The most distinctive residue at this site was a target phenylalanine, which sat on a helix with hydrophobic binder side chains gathered around it. The target was a mycothiol-dependent maleylpyruvate isomerase metal-binding domain-containing protein (possibly just one domain of it), and the binder was a 65-residue helical miniprotein. Every structure and binding effect here was computed, and none was measured.

Target sequence: MSVNPVELADQLARAARNLRLHTRQSDLTGKRELPTPCAAFDVHGLSEHLLGVLTMSGYAAKKQALPVDAPTTLTEAPWVVYPPLLDQLTAAWAEPGAWEGETSFGPNTFPAPFAGMITIMELTVHGWDLATATGQPFTADDDVVATATAIVGQIAEGARANGSFGPEVEPVAGATALERLLALTGRKVA

Starting binder: SLAPFIEKIIAAVEDPEKKAEFERKLEEAKNAEDPEKALQKLFSKIFQTFGLDELFRKYFPGLMN

This is the structural model for those sequences.
């Protein structure tokens, strides 16, 4: 797997496009209280979590601090709110300097490539959560999945050591790359 | 291999002492008895050094289910 800013920016754009399509097709507002594969969130909670990720990641790509008044709740449907945020996010990560140096992502600074790859991972895994919760199919390109897997693999090891992760699910024989990624996160794929 | 990931992360590090330390550790990991395992450990250490484990625990709890 290669860490190339042009390739990563393209992966992020494709992951953002997938989320946009799923939020349009799923009518998430009408399904707010449905559970998701992510036990911490129903559909509404996950939709607000992703609002936070899109906002925080867009500022990270621009090397700007997240404003204290950045929105944390959805006052409109995701298909109204997400498209302009996803366009801005994609444009920001396409800029030459977004993948270089350090940036703020949450309370700390770290290398900018981490913020971009975390964004790809969040869009991919939680895109699957929303699709699954709303009965829709989900696909992701293998390179996008590989980037997400690299980040998830780090979270799983460290989080198990500090008690944050539950047990890894055993992938089925012949599992796809996406199914293996989901199993690493503790998600069961039927 | 994690080596290309780690190379890009280190290149983005602006603190010269951290950058030099991680560059040395990358060369050590590449020359280890089990380079893939050593690279995984180095990636995890870099991840922890920049507070990403705390970030994920606090701000991305949904991914951990």
């Amino acid at each position: 797997m290669s860490v190339n800013p042009v390739e990563l920016a393209d992966q992020l754009a494709r992951a953002a496009r997938n989320l946009r399509l799923h939020t349009r097709q799923s009518d998430l507002t009408g399904k707010r209280e449905l559970p998701t594969p992510c036990a911490a969130f129903d559909v509404h909670g996950l939709s607000e979590h992703l609002l936070g990720v899109l906002t925080m990641s867009g500022y990270a790509a621009k090397k700007q601090a997240l404003p204290v008044d950045a929105p944390t709740t959805l006052t409109e449907a995701p298909w109204v709110v997400y498209p302009p945020l996803l366009d801005q996010l994609t444009a920001a990560w396409a800029e030459p300097g977004a993948w270089e140096g350090e940036t703020s992502f949450g309370p700390n600074t770290f290398p900018a490539p981490f913020a971009g790859m975390i964004t790809i991972m969040e869009l991919t895994v939680h895109g699957w959560d929303l699709a699954t919760a709303t009965g829709q199919p989900f696909t992701a390109d293998d390179d996008v999945v590989a980037t997400a897997t690299a980040i998830v693999g780090q979270i799983a090891e460290g989080a198990r050591a500090n008690g944050s992760f539950g047990p890894e699910v055993e992938p089925v024989a012949g599992a796809t790359a996406l199914e293996r990624l989901l199993a690493l996160t503790g998600r069961k794929v039927a | 291999s994690l080596a290309p990931f780690i190379e890009k992360i280190i290149a983005a590090v602006e603190d010269p002492e951290k950058k030099a330390e991680f560059e040395r550790k990358l060369e050590e990991a590449k020359n280890a008895e089990d380079p893939e395992k050593a690279l995984q450990k180095l990636f995890s250490k870099i991840f922890q050094t920049f507070g990403l484990d705390e970030l994920f625990r606090k701000y991305f709890p949904g991914l951990m289910n």

That phenylalanine was target F114, and in the starting model it met binder I9 from helix 1, F43, I46 and F47 from helix 3, and L52 from helix 4. All mutations below were in the binder, and each round was built on and compared with the best sequence so far, the working design.

## Round 1: I9L, A12P, S44A

The predicted interaction suffered with I9L, A12P and S44A. In helix 1, I9 had rested against target P111, F114 and M117, and A12 against G101, P111 and P113. Binder S44 had made a backbone hydrogen bond with target Q154. The variant couldn't be placed reliably. Proline is a natural suspect because it disrupts helical hydrogen bonding, but it wasn't tested alone.

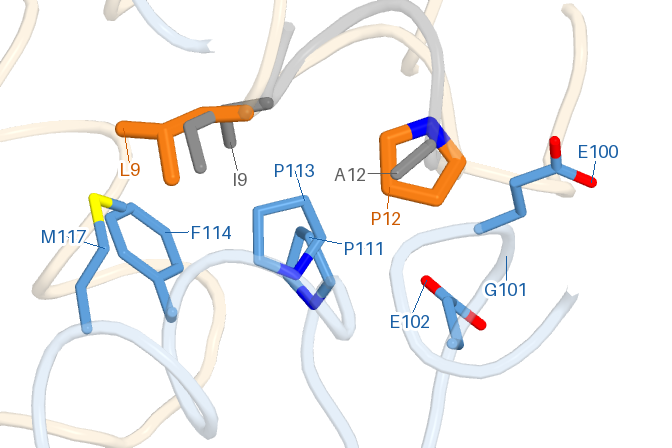
A12P and I9L overlaid on the earlier pose near target P111, P113 and F114, with old side chains gray, new ones orange and target residues blue. Each close-up shows one of several predicted models, with close polar atoms joined by dashes; the text follows the consensus of the predictions, so the two can differ.

## Round 2: F5I, G51S, L52Q

The F5I, G51S, L52Q variant was predicted to bind less tightly than the working design. Binder F5 had covered target M1, V3, M117 and A150, loop residue G51 had only grazed target N108, and L52 had lain against target F110 and F114. No trustworthy pose emerged, though a polar glutamine plausibly suited those aromatic rings poorly.

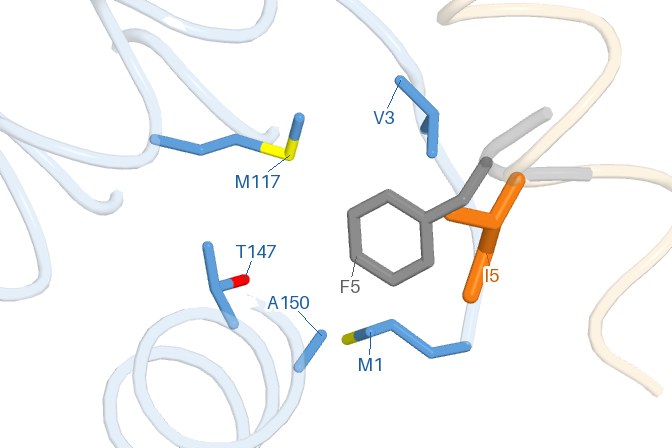
F5I overlaid on the earlier pose beside target M1, V3, M117 and A150.

## Round 3: K8H, Q40R, L52R

My read on the prediction for K8H, Q40R and L52R: probably a loss in affinity. Binder K8 had touched target V3, while Q40 had hardly reached target Q154. The new arrangement was uncertain, but L52R would have brought a charge to the aromatic patch, which could explain the loss. The starting sequence remained the working design.

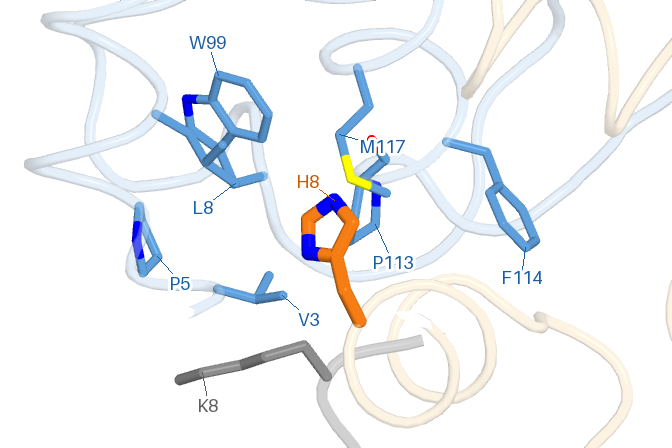
K8H overlaid on the earlier pose near target V3, P5 and P113.

## Round 4: E14F, F43L, R57A

The modelled interaction benefited greatly from E14F, F43L and R57A, and all three were carried forward. In the loop after helix 1, E14 had touched target G101 while holding its negative charge near target E102. F14 lay against both and made a backbone hydrogen bond with E102. Binder L43 kept the contacts with target F114 and Q154, and A57 gave up the arginine's contact with target N162.

Near the binder's C-terminus, F60 gained target I118, L63 gained V152, and M64 traded A159 for T185. Relief of charge repulsion is an attractive explanation, but no mutation here was isolated.

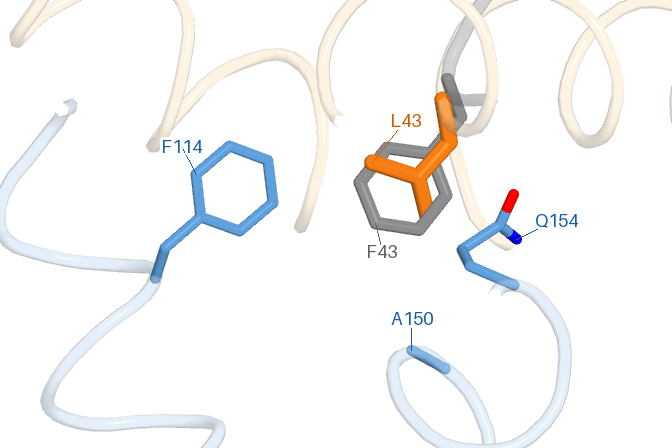
F43L beside target F114, A150 and Q154.

## Round 5: G51S, L52V, F56V

With G51S, L52V and F56V, the computed complex bound far less tightly than the working design. S51 found no lasting partner, and V52 still reached target F110 and F114. Further along helix 4, V56 kept target I118 and I155 but lost M121 and I151, while binder L43 came off target F114. Valine is short and a relatively poor helix former, so a pair of them may have both thinned the packing and weakened the helix.

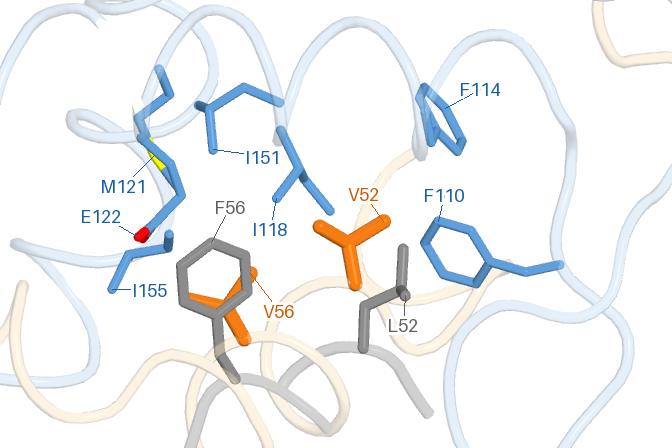
F56V and L52V among target F110, F114, I118, M121 and I155.

## Round 6: K8W

Going by the model, K8W probably meant a large loss in affinity. The lysine had lain against target P5 and P113, and tryptophan added target V3 and L8. Further along helix 1, however, I9 lost target P111 and A12 lost G101 and P111, although binder V13 picked up P111 and P113. The bulky ring apparently made its contacts at the cost of shifting its own helix.

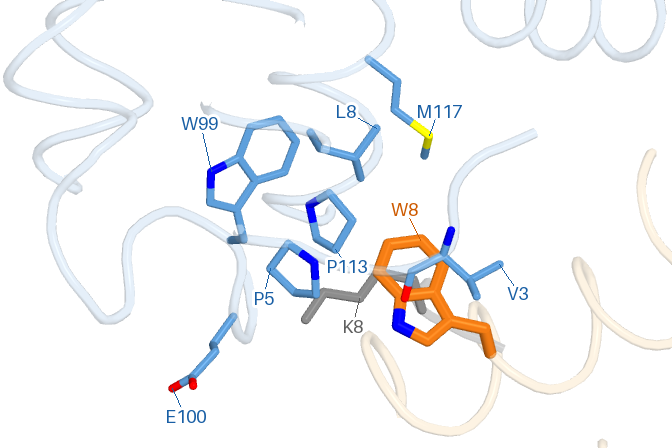
K8W near target V3, P5, L8 and P113.

## Round 7: F14W, L55I, F60Y

The predicted interaction suffered badly with F14W, L55I and F60Y. W14 preserved the contacts with target G101 and E102, including the backbone hydrogen bond. Binder I55 lost target F105, and Y60 lost F105 and I118. In the binder's tail, G62 and L63 also lost their backbone hydrogen bonds with target R187. That suggested trouble from the altered branching at 55 or the added hydroxyl at 60, though these couldn't be separated.

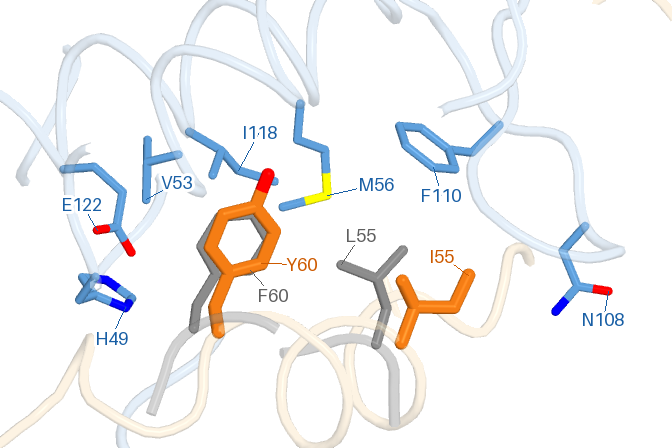
F60Y and L55I with target V53, M56, F110, I118 and E122.

## Round 8: D15R

The D15R variant was expected to bind much less tightly than the working design. This loop aspartate had only brushed target E102, and arginine formed no stable contact, despite its complementary charge. In helix 1, P4 lost target V3, K8 lost P5 and I9 lost P111, while binder V13 and F47 gained target P111 and I151, respectively. The contacts at position 15 didn't explain the loss, so the effect may have been indirect.

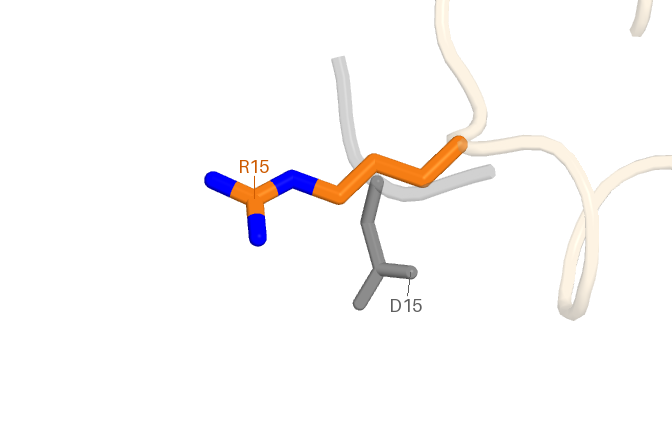
D15R, with no target residue close enough to be drawn.

## Round 9: F5Q

My read on F5Q: probably no real difference in predicted affinity. The ring in helix 1 had touched target M1, V3, M117, T147 and A150, whereas glutamine kept only M117. Evidently a residue can have many neighbours without contributing much through them. The working design kept F5.

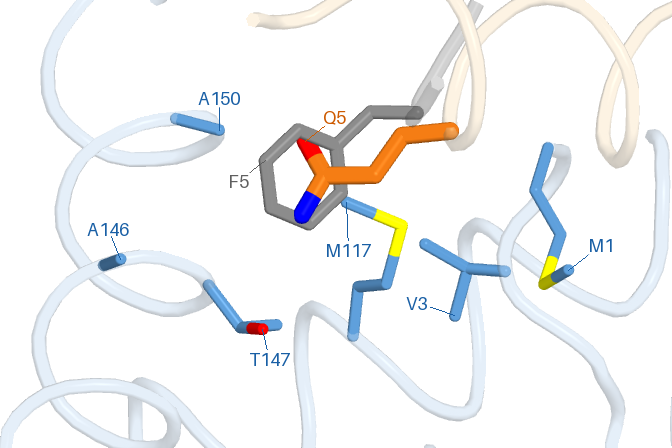
F5Q near target M1, V3, M117, T147 and A150.

## Round 10: A12K, F14D, L63I

The computed interaction suffered heavily under A12K, F14D and L63I. Binder L63 had nestled against target M121, V125, V152 and I155, and the variant had no dependable pose. Any of the changes could have hurt: lysine needed more room than alanine, aspartate restored a negative charge near target E102, and isoleucine reshaped a well-surrounded side chain.

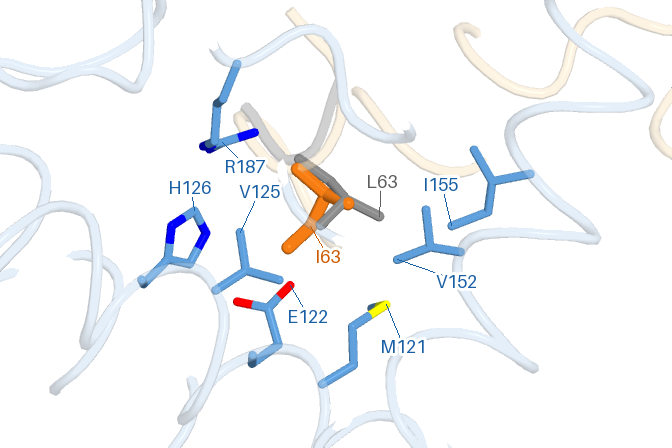
L63I among target M121, V125, V152, I155 and R187.

## Round 11: A12S, F14E, L43F

With A12S, F14E and L43F, the complex was predicted to be far weaker than the working design's. This returned positions 14 and 43 to their starting residues and added a hydroxyl where A12 had met target G101, P111 and P113. The binder's placement was unresolved. The result fitted the idea that an acid at 14 clashed electrostatically with target E102, without proving it.

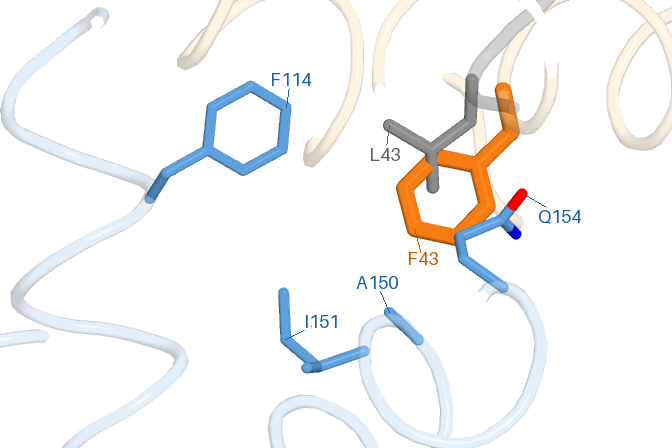
L43F overlaid on the earlier pose beside target F114 and Q154.

## Round 12: F56I

For F56I, the prediction suggested no real change in affinity, and F56 stayed. Isoleucine held on to target I118 and I155 and lost M121 and I151, while binder M64 gained target V152. Valine had shed the same contacts in round 5, so their loss alone seemed unlikely to explain that result. An aromatic ring looked optional here.

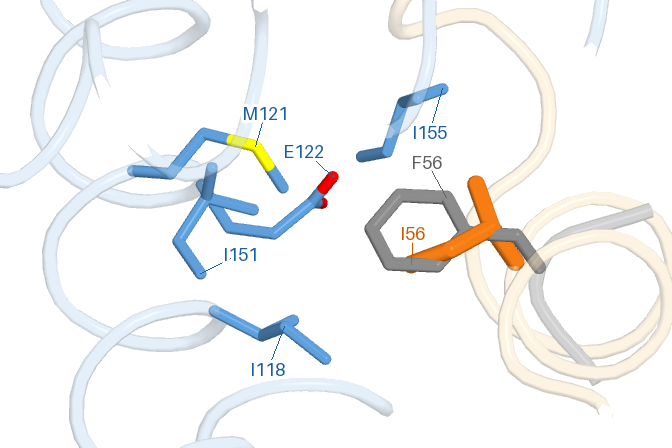
F56I beside target I118, M121, I151 and I155.

## Round 13: I9T

The modelled interaction suffered severely from I9T. Threonine still touched target P111 and F114, as isoleucine had, and the only contact lost was between binder F56 and target I151. The contacts therefore said little. My inference is that a smaller side chain carrying a hydroxyl paid a penalty for leaving water to sit against nonpolar rings.

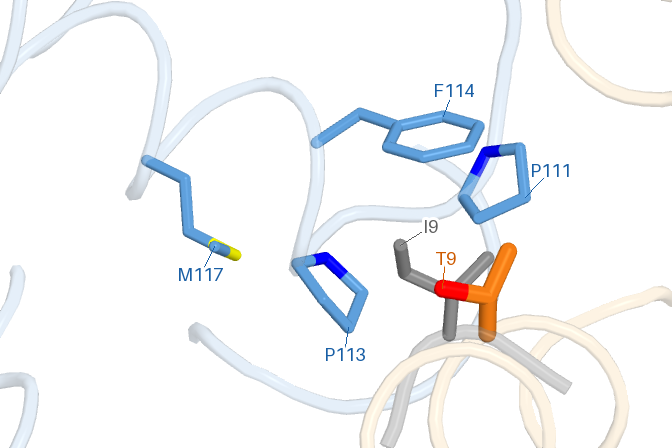
I9T near target P111, P113, F114 and M117.

## Round 14: L52S

The L52S variant was computed to bind far less tightly than the working design. Leucine had covered target F110 and F114, but serine merely skimmed N108. Binder F56 also lost target I118 and M121, and new contacts, including binder F47 with target F110, didn't compensate. This isolated change supported a need for hydrophobic bulk at 52, consistent with rounds 2, 3 and 5.

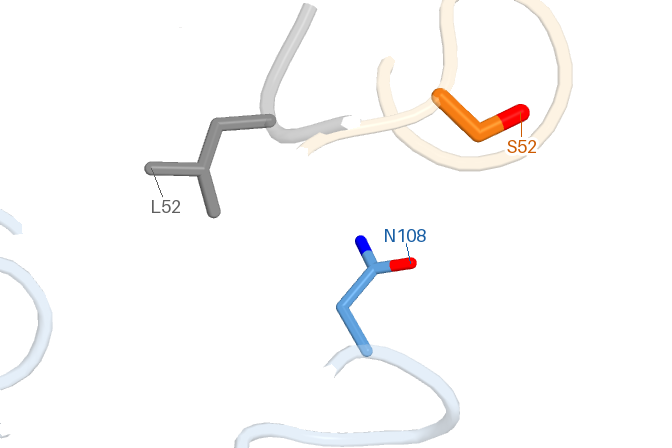
L52S near target N108, with the old binder laid onto the new pose.

## Round 15: F47M

My read on the modelled F47M variant: probably about the same affinity. Methionine in helix 3 kept target F114 and Q154 but lost I155. Binder S44 gained a hydrogen bond to target Q154, while F56 and L63 lost target I151 and V152, respectively. A flexible hydrophobic chain seemed an adequate substitute for the ring, but the working design retained F47.

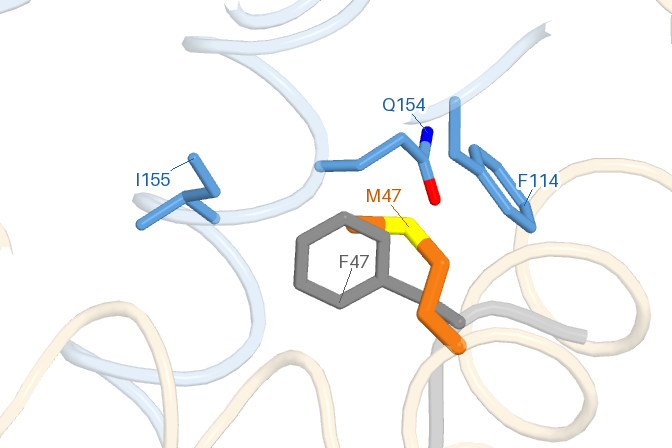
F47M beside target F114, Q154 and I155.

## Round 16: L63R

The predicted interaction suffered sharply with L63R. Besides occupying the hydrophobic patch of target M121, V125, V152 and I155, this tail leucine had made a backbone hydrogen bond with target R187. The variant gave no reliable pose. Arginine presumably fared poorly among nonpolar side chains with another positive charge nearby.

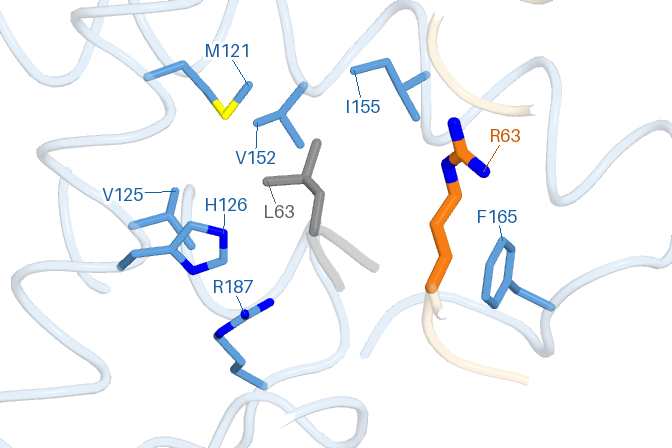
L63R overlaid on the earlier pose among target M121, V125, V152 and R187.

## Round 17: F5Y

The F5Y variant was predicted to bind more tightly than the working design, and the mutation was kept. Tyrosine lost target M1 but stayed against V3, M117, T147 and A150, and it formed hydrogen bonds to both the side chain and backbone of T147. Since glutamine had dropped most of the packing at no apparent cost, the gain probably came from the ring holding a hydroxyl where it could find partners.

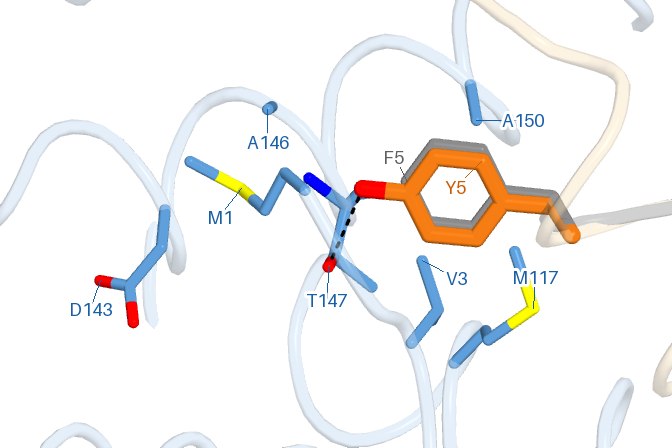
F5Y near target V3, M117, T147 and A150.

## The final design and what the target wanted

The best design overall carried F5Y, E14F, F43L and R57A, and its predicted binding was far better than the starting binder's.

Final sequence: SLAPYIEKIIAAVFDPEKKAEFERKLEEAKNAEDPEKALQKLLSKIFQTFGLDELFAKYFPGLMN

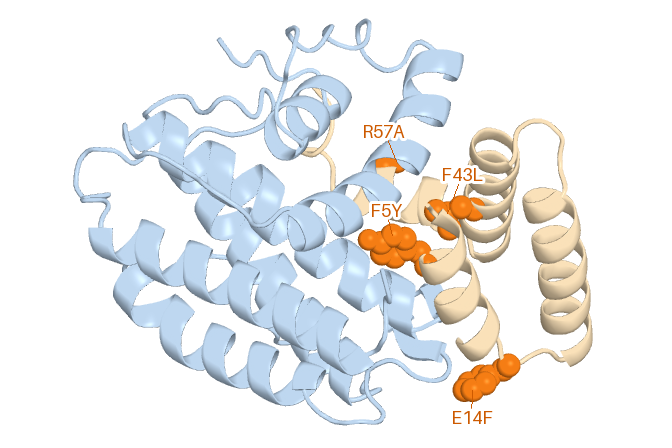
The whole final complex, with the target pale blue, the binder pale orange and side chains that differ from the start as orange spheres.

The predictions favored hydrophobic side chains at three binder positions in particular: I9 against target P111 and F114, L52 against F110 and F114, and L63 against M121, V125, V152 and I155. They also favored tyrosine at binder position 5, hydrogen bonding to target T147, and phenylalanine at 14 beside target E102, although that benefit came together with L43 and A57. Binder positions 47 and 56 were more forgiving, accepting methionine and isoleucine, respectively.

The changes to avoid, as modelled, were polar or charged replacements at binder positions 9, 52 and 63, tryptophan at 8 and arginine at 15. On the weaker evidence of combined mutations, the predictions also favored keeping alanine at 12 and keeping acids away from 14.